Designing an antibody against a DUF3447 domain-containing protein from Trichomonas vaginalis

The surface our antibody covers is a stretch of helices and loops on this Trichomonas protein, where acidic side chains lie among exposed aromatic ones. Nothing here is measured: every structure and every effect on binding comes from a prediction.

The target: MSECLKIQEPDYDCMEYAIISHNIDFVTFLMNVYNIEIDLFYCGWFNNLESFLVYFDQTNDINKCFVDSAMFDTPSLLEYFLSHGANINEKDNNGRTALHIAVKIII

The starting antibody variable domains: VH: EVKLLESGPGLVQPSQTLSLTCTVSGFSLSYKEVSWVRQPPGKGLEWIAAIYPDGTTSYNSALKSRLSINRDTSKSQVFLKMNSLQTEDTAIYFCTRQRYDHGIDYWGPGTMVTVSS VL: DIQMTQSPPSLSASLGDKVTITCQASQDVYGYLAWYQQKPGKAPRQLIRYNNKLHLGTPSRFSGSGSGRDFSFSISNVASEDIASYYCLQFLSSSTFGAGTKLEIK

The two are predicted to dock like this:
Amino acid sequence: MSECLKIQEPDYDCMEYAIISHNIDFVTFLMNVYNIEIDLFYCGWFNNLESFLVYFDQTNDINKCFVDSAMFDTPSLLEYFLSHGANINEKDNNGRTALHIAVKIII
Amino acid sequence: EVKLLESGPGLVQPSQTLSLTCTVSGFSLSYKEVSWVRQPPGKGLEWIAAIYPDGTTSYNSALKSRLSINRDTSKSQVFLKMNSLQTEDTAIYFCTRQRYDHGIDYWGPGTMVTVSS
Amino acid sequence: DIQMTQSPPSLSASLGDKVTITCQASQDVYGYLAWYQQKPGKAPRQLIRYNNKLHLGTPSRFSGSGSGRDFSFSISNVASEDIASYYCLQFLSSSTFGAGTKLEIK
């Protein structure tokens, strides 16, 4: 964990490492102190729902979180966002849908 | 610290096979895509091949019939073969790392390959 | 493969100018578009990682924008250290670079 801070400023690899290790305190530290965005795709890849929900709590970006939730095999998460105003064809700021994310991940 | 380092022969003759090795450190090949990009002298960048974390591969369609990319995850090495070299294959060859949502975020210094008789 | 049309092929600017480079994809790339700077004799480096998101350490005078097939890269307050070639990269499928734009200072 702290090895990422020893010599130089943390980078995106430090955040990924924090997500992989499920170290939520380090994830929130990197986000709040160094303004490193939580990488939602790696949250899904390493099954780190806690870090995913920290992102949502901090940003309240329903569209991005619904679209990126396609990376989880968690129907209740999808239902949660649908009940909060998302729809199946919701697009993020770049026009991605949950289907587009699923296609990118599969390859 | 993320590093990528290319190694290869430098000078090769036409019709021979190019073999390049990329040695990586600071990340696992099981979690990151590695790609090869080349640049002929004075010209633009050309993406040529990638190997993904799950071991599947993709190739530039114009070059696909001559290319093979492989890896040895235990040695942190990625290998590129290109058959039937021509003078037009003279270029700097870069090993690169790509991550989801960021594109290529790290580049090796590149290795020059000259195809000449 | 997805084709990328980058323009212009070259630019000449004065110090302090704002310059804009464009890339058009042959199909929607859903923001999977990055921008790179390459100085002579060096490997490229990433400036923009995903459409409009700066790579860590990229000065704020660099920006990206766009959607669908059409993307722009801008440098405000051009400085002498910005003399370089600039490339877009689509990374939705089998990555493709634009042809590049060479920036020179008058």

Numbering runs sequentially along each chain, not by an antibody scheme. Antibody residues are marked heavy-chain or light-chain; all others are the target's. Each variant is built on and compared with the parent, the best design so far.

1. We begin with serine in place of light-chain Tyr30, which touches Arg96 and His100, and glutamine in place of light-chain Tyr50, which touches Asn94 and Arg96. Predicted binding is about the same, so the parent stays. Both new residues make little contact, but the antibody shifts and finds Asp92 and Asn93, which may compensate.

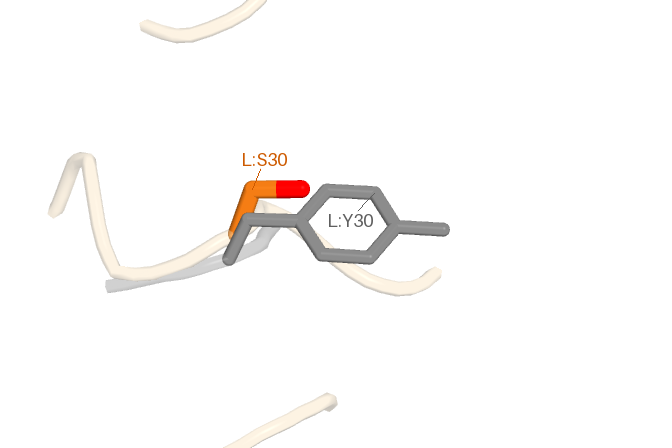
Serine in place of light-chain Tyr30, with the old side chain gray, the new orange, and no target residue (blue in these close-ups) near enough to draw. Each close-up shows one of several predicted models, with close polar atoms joined by dashes; a bond that most other predictions lack is treated as absent in the text.

2. Next come aspartate in place of heavy-chain Arg97, which salt-bridges to Asp13, and isoleucine in place of light-chain Gly31, which grazes Asn94. This variant is predicted to bind far more weakly. No reliable pose emerges. Repulsion from Asp13 is a plausible cause, though the isoleucine may contribute.

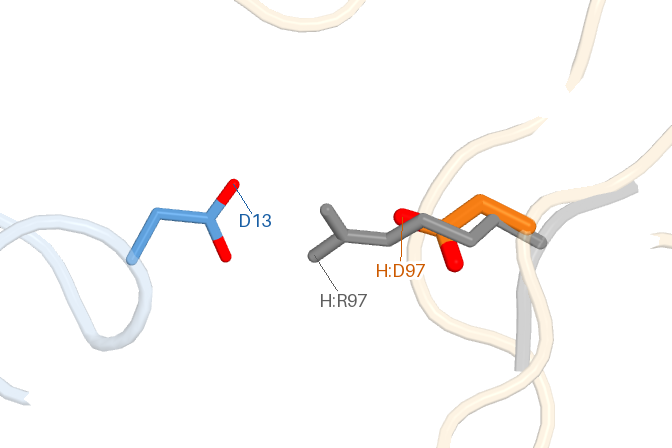
Aspartate in place of heavy-chain Arg97, with target Asp13.

3. Now we put arginine in place of heavy-chain Tyr31, which rests against Phe46, glycine in place of heavy-chain Asp54, which has no stable contact, and glycine in place of light-chain Leu92, whose backbone hydrogen-bonds to Lys104. The result is predicted to bind far more tightly and becomes the parent. The arginine lies along Ile20, Trp45 and Phe46, its backbone bonding to Tyr42. The antibody also shifts, bringing heavy-chain Tyr100 to Asp92 and Asn93. Broader packing and the new seating may both help, but no single mutation can take the credit.

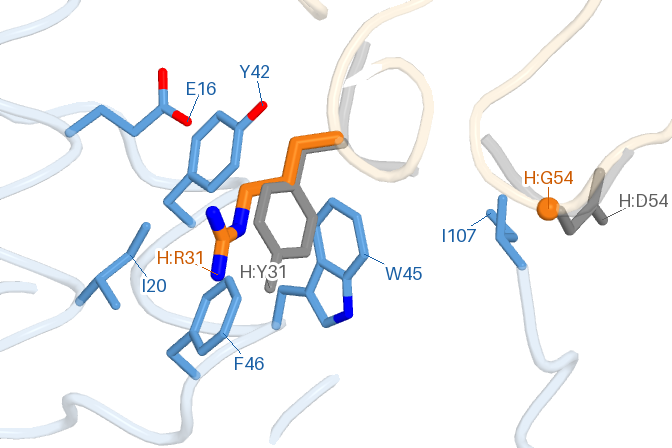
Arginine in place of heavy-chain Tyr31 and glycine in place of heavy-chain Asp54, with target Ile20, Tyr42, Trp45, Phe46 and Ile107.

4. Heavy-chain Lys32 pairs with Glu16 and bonds to Tyr42, while light-chain Tyr32 meets Lys64, Asp92 and Asn93. With valine in place of the lysine and tryptophan in place of the tyrosine, the antibody is predicted to bind much more weakly. Its position becomes uncertain. Valine cannot form a salt bridge, and tryptophan may crowd the loop it faces.

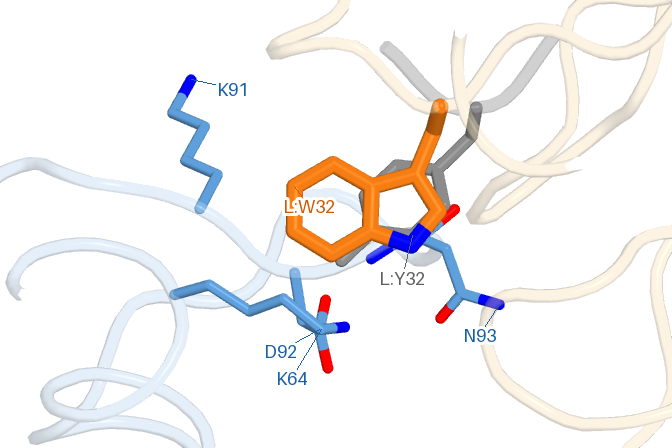
Tryptophan in place of light-chain Tyr32, with target Lys64, Lys91, Asp92 and Asn93.

5. Here we have isoleucine in place of heavy-chain Arg31, beside Ile20, Trp45 and Phe46; asparagine in place of heavy-chain Arg99, which touches Tyr12 and bridges to Asp13, Glu16 and Asp39; and tyrosine in place of light-chain Arg49, which meets Tyr12 and Glu37. The model predicts weaker binding. Isoleucine still touches Trp45, asparagine bonds to Glu16, and tyrosine keeps Tyr12, but the original salt bridges vanish. Lost charge pairing probably matters.

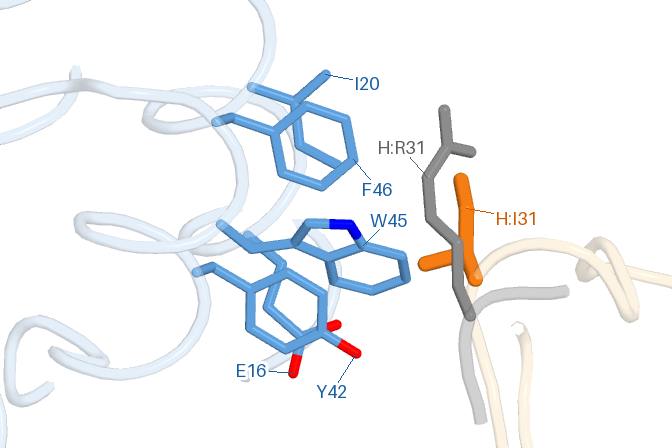
Isoleucine in place of heavy-chain Arg31, with target Ile20, Tyr42, Trp45 and Phe46.

6. On the heavy chain, take phenylalanine in place of Arg31, at the Trp45 patch; arginine in place of Tyr100, which touches the target's Phe41, Asp92 and Asn93; and glycine in place of Asp101, which pairs with the target's Lys64. This combination is predicted to bind far more weakly. The new arginine pairs with Asp92 but sits near positive Arg96, and the Lys64 bridge is gone. Both could outweigh the new pairing.

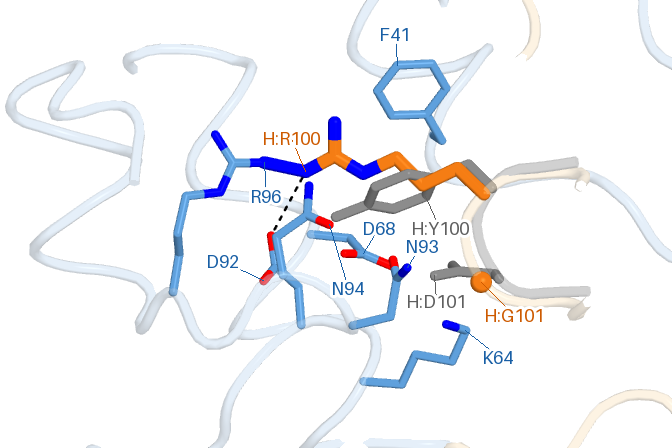
Arginine in place of heavy-chain Tyr100 and glycine in place of heavy-chain Asp101, with target Phe41, Lys64, Asp92 and Arg96.

7. Neither heavy-chain Gln98 nor light-chain Gly31 has a lasting contact with the target. Asparagine in place of the first and serine in place of the second give a variant predicted to bind more tightly, and it becomes the parent. The new residues make no lasting contact either, yet heavy-chain Tyr100 now leans on Asp92, and light-chain Tyr32 reaches Lys91. The effect is presumably indirect, through loop shape.

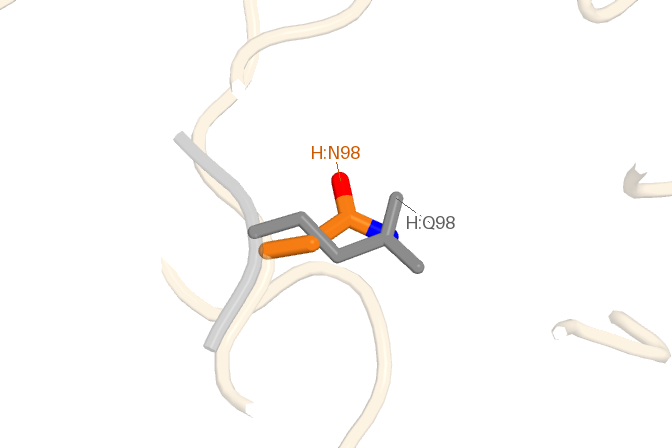
Asparagine in place of heavy-chain Gln98, with no target residue near enough to draw.

8. Consider tyrosine in place of heavy-chain Arg97, the partner of Asp13, and serine in place of light-chain Leu56, which nestles against Asp11, Tyr12 and Ile36. Predicted binding is much weaker, and no dependable pose is found. As in variant 2, the charge facing Asp13 is lost, although removing leucine's hydrophobic bulk could matter too.

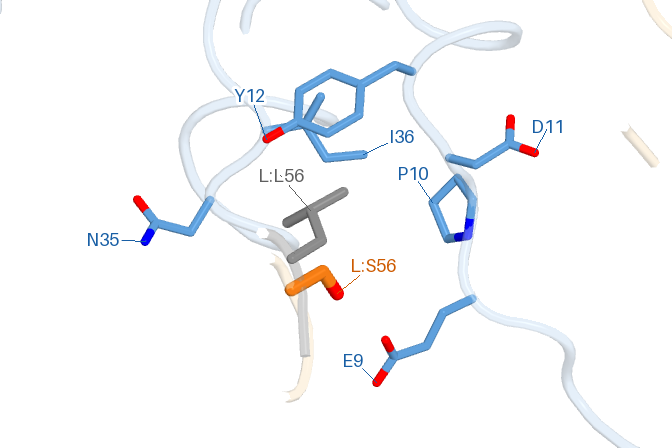
Serine in place of light-chain Leu56, with target Asp11, Tyr12 and Ile36.

9. We try tyrosine in place of light-chain Phe91, which touches Asn93, and leucine in place of light-chain Ser93, which brushes Asn93 and Asn94. The variant is predicted to bind about as tightly, and we keep the parent. Tyrosine preserves the ring contact and leucine reaches Ile107, an addition that apparently brings little.

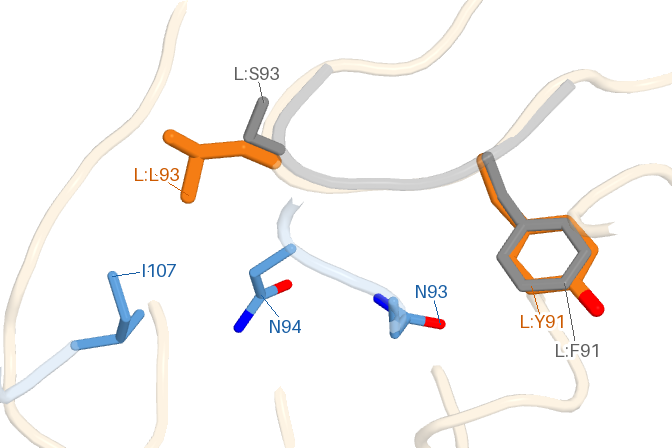
Tyrosine in place of light-chain Phe91 and leucine in place of light-chain Ser93, with target Asn93, Asn94 and Ile107.

10. Now we put valine in place of heavy-chain Arg99, amid Asp13, Glu16 and Asp39, and serine in place of light-chain His55; both original residues touch Tyr12. The antibody is predicted to bind far more weakly. Valine only grazes Asp39 and serine loses contact, so stripping both charge pairing and cover for Tyr12 is the likely cause.

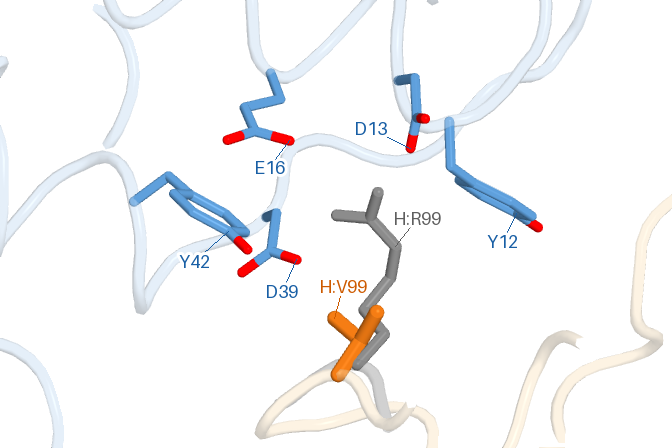
Valine in place of heavy-chain Arg99, with target Tyr12, Asp13, Glu16 and Asp39.

11. This variant has phenylalanine in place of heavy-chain Arg31, against Ile20 and Trp45; serine in place of heavy-chain Arg99, in the acidic cluster; and arginine in place of heavy-chain Tyr100, against Phe41, Asp92 and Asn93. It is predicted to bind much more weakly. Phenylalanine touches Trp45 and Phe46, but serine holds nothing. The arginine pairs with Asp68 while approaching positive Lys64, probably a poor trade.

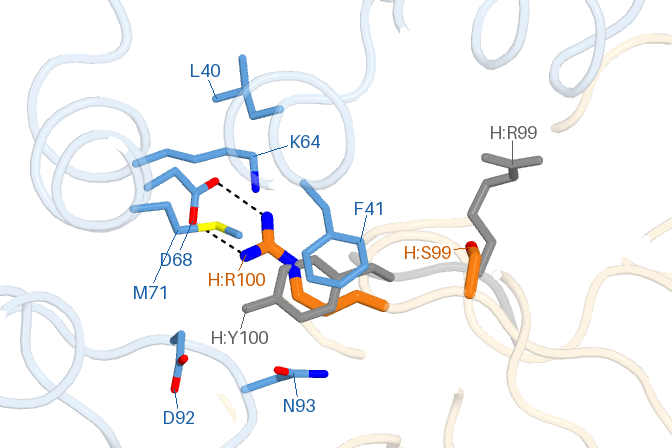
Serine in place of heavy-chain Arg99 and arginine in place of heavy-chain Tyr100, with target Phe41, Lys64, Asp68 and Asn93.

12. Glutamine goes in place of heavy-chain Arg31, which touches Ile20 and Trp45, and phenylalanine in place of light-chain Tyr30, now against Glu90 and Lys91. Together they are predicted to weaken binding. Phenylalanine keeps its contacts, whereas glutamine retains only the backbone bond to Tyr42. That points, without proof, to the arginine's lost packing.

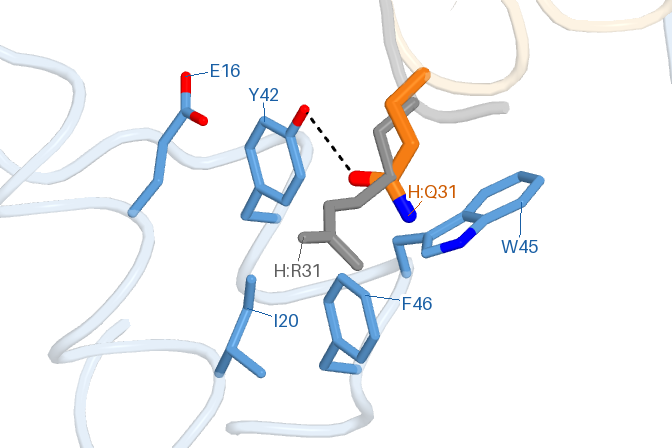
Glutamine in place of heavy-chain Arg31, with target Ile20, Tyr42 and Trp45.

13. Next are phenylalanine in place of heavy-chain Tyr52 and threonine in place of light-chain Ser93, both at the fringe of Asn94, plus arginine in place of light-chain Tyr32, which lies along Lys91 through Asn93. Predicted binding hardly moves, and the parent remains. Threonine bonds to the Asn94 backbone, and arginine preserves much of the tyrosine's contact, perhaps offsetting its closeness to Lys64.

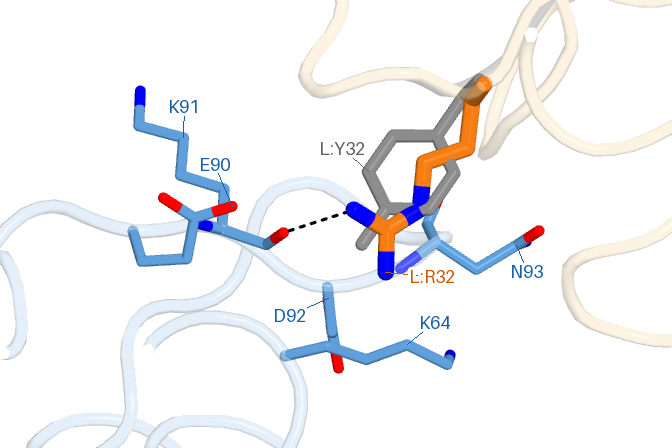
Arginine in place of light-chain Tyr32, with target Lys64, Lys91, Asp92 and Asn93.

14. We put phenylalanine in place of heavy-chain Thr56, which has no stable contact; lysine in place of heavy-chain Tyr100, which bonds to Asp92 and Asn93; and tryptophan in place of light-chain His55, against Tyr12. The variant is predicted to bind more weakly. Lysine bonds to Asn94 instead. Tryptophan keeps Tyr12, but neighboring light-chain Leu56 loses Ile36. Either disturbance could be responsible.

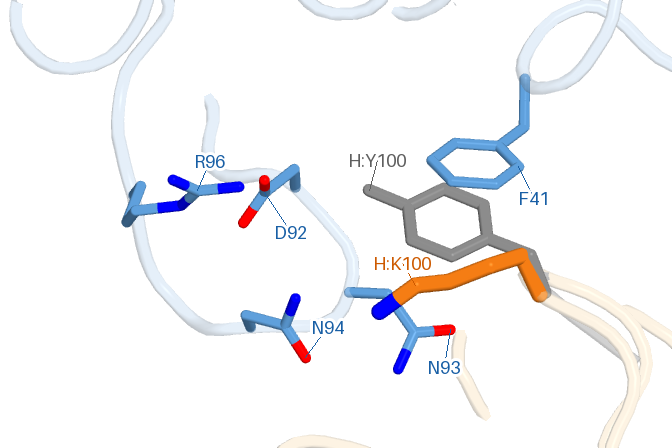
Lysine in place of heavy-chain Tyr100, with target Phe41, Asp92, Asn93 and Asn94.

15. On the light chain we put alanine in place of Leu54, which grazes the target's Tyr12, and methionine in place of Phe91 and serine in place of Gly92, which respectively touch and brush the target's Asn93. The prediction is far weaker binding. Serine gains a backbone bond to Gly95, but methionine scarcely reaches Asn93, and heavy-chain Arg99 loses Asp13. The local changes do not readily explain so large a drop.

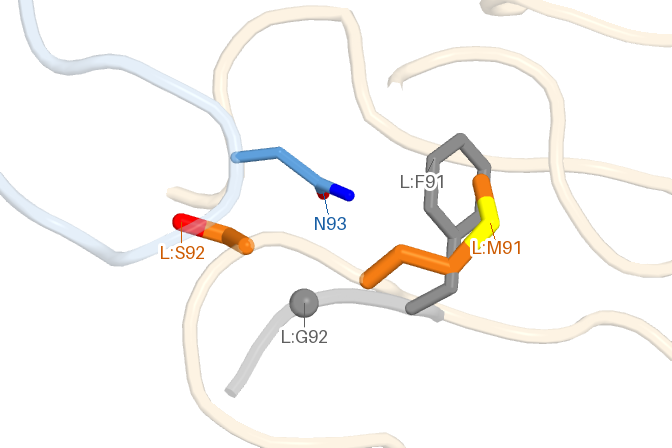
Methionine in place of light-chain Phe91 and serine in place of light-chain Gly92, with target Asn93.

16. Heavy-chain Tyr100 spans Phe41, Asp92 and Asn93, and heavy-chain Asp101 pairs with Lys64. With serine in place of the tyrosine and proline in place of the aspartate, the antibody is predicted to bind much more weakly. The model cannot place it reliably. A ring and a charge are gone, and proline may distort the loop.

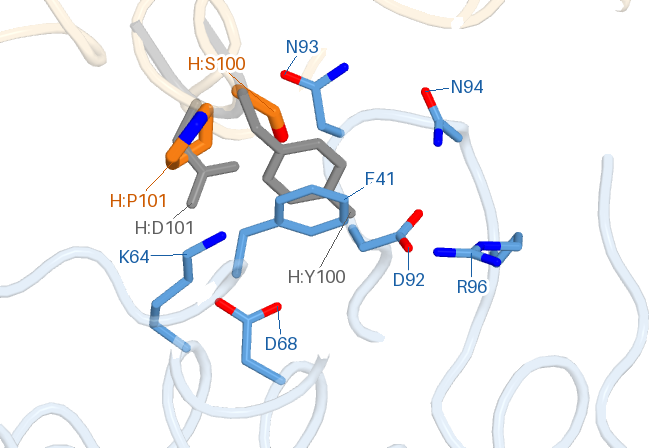
Serine in place of heavy-chain Tyr100 and proline in place of heavy-chain Asp101, with target Phe41, Lys64, Asp92 and Asn93.

17. Take serine in place of heavy-chain Arg99, among the acids, and arginine in place of heavy-chain Tyr100, against Phe41, Asp92 and Asn93. This pair is predicted to bind far more weakly. Serine again loses contact, and arginine sits between Asp68 and Lys64. So variant 11 does not need its phenylalanine to suffer a large loss, and moving the positive charge along by one residue seems no substitute.

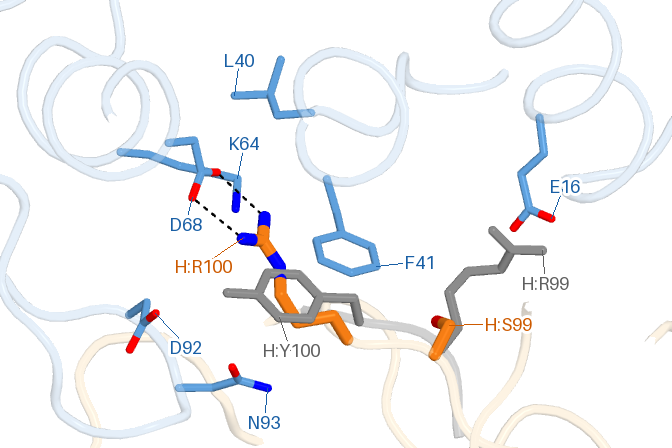
Serine in place of heavy-chain Arg99 and arginine in place of heavy-chain Tyr100, with target Glu16, Phe41, Lys64 and Asp68.

The best design is variant 7, predicted to bind far more tightly than the start, with a confidently modelled interface. It carries heavy-chain Arg31, Gly54 and Asn98, and light-chain Ser31 and Gly92.

Its sequence: VH: EVKLLESGPGLVQPSQTLSLTCTVSGFSLSRKEVSWVRQPPGKGLEWIAAIYPGGTTSYNSALKSRLSINRDTSKSQVFLKMNSLQTEDTAIYFCTRNRYDHGIDYWGPGTMVTVSS VL: DIQMTQSPPSLSASLGDKVTITCQASQDVYSYLAWYQQKPGKAPRQLIRYNNKLHLGTPSRFSGSGSGRDFSFSISNVASEDIASYYCLQFGSSSTFGAGTKLEIK

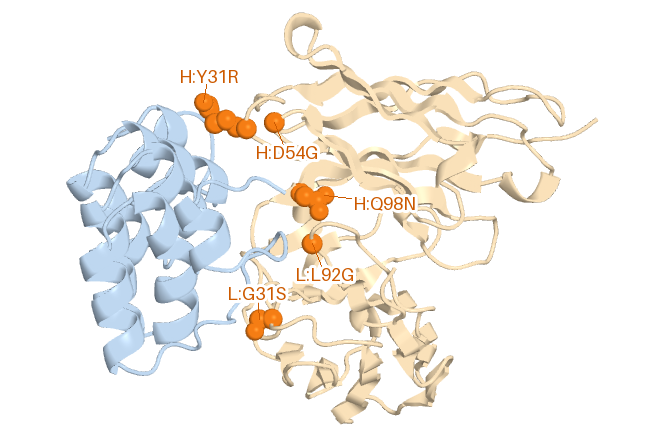
The final complex, with the target pale blue, the antibody pale orange and the side chains that differ from the start as orange spheres.

So what does this target want? Because mutations always come in groups, each assignment is an inference. The predictions favor positive side chains at heavy-chain 32, 97 and 99, facing Asp13, Glu16 and Asp39, and arginine's long reach at heavy-chain 31, across Ile20 and Trp45. They favor tyrosine at heavy-chain 100, between Phe41 and the Asp92 loop, followed by an aspartate for Lys64. Around Tyr12, they favor keeping light-chain Arg49, His55 and Leu56, and against Asn93, an aromatic ring at light-chain 91.

Light-chain 93 appears tolerant, and loop residues without target contacts are worth exploring. The predictions argue against removing or reversing the charges that face the acidic cluster, and against putting a positive side chain at heavy-chain 100, where Lys64 and Arg96 lie close by.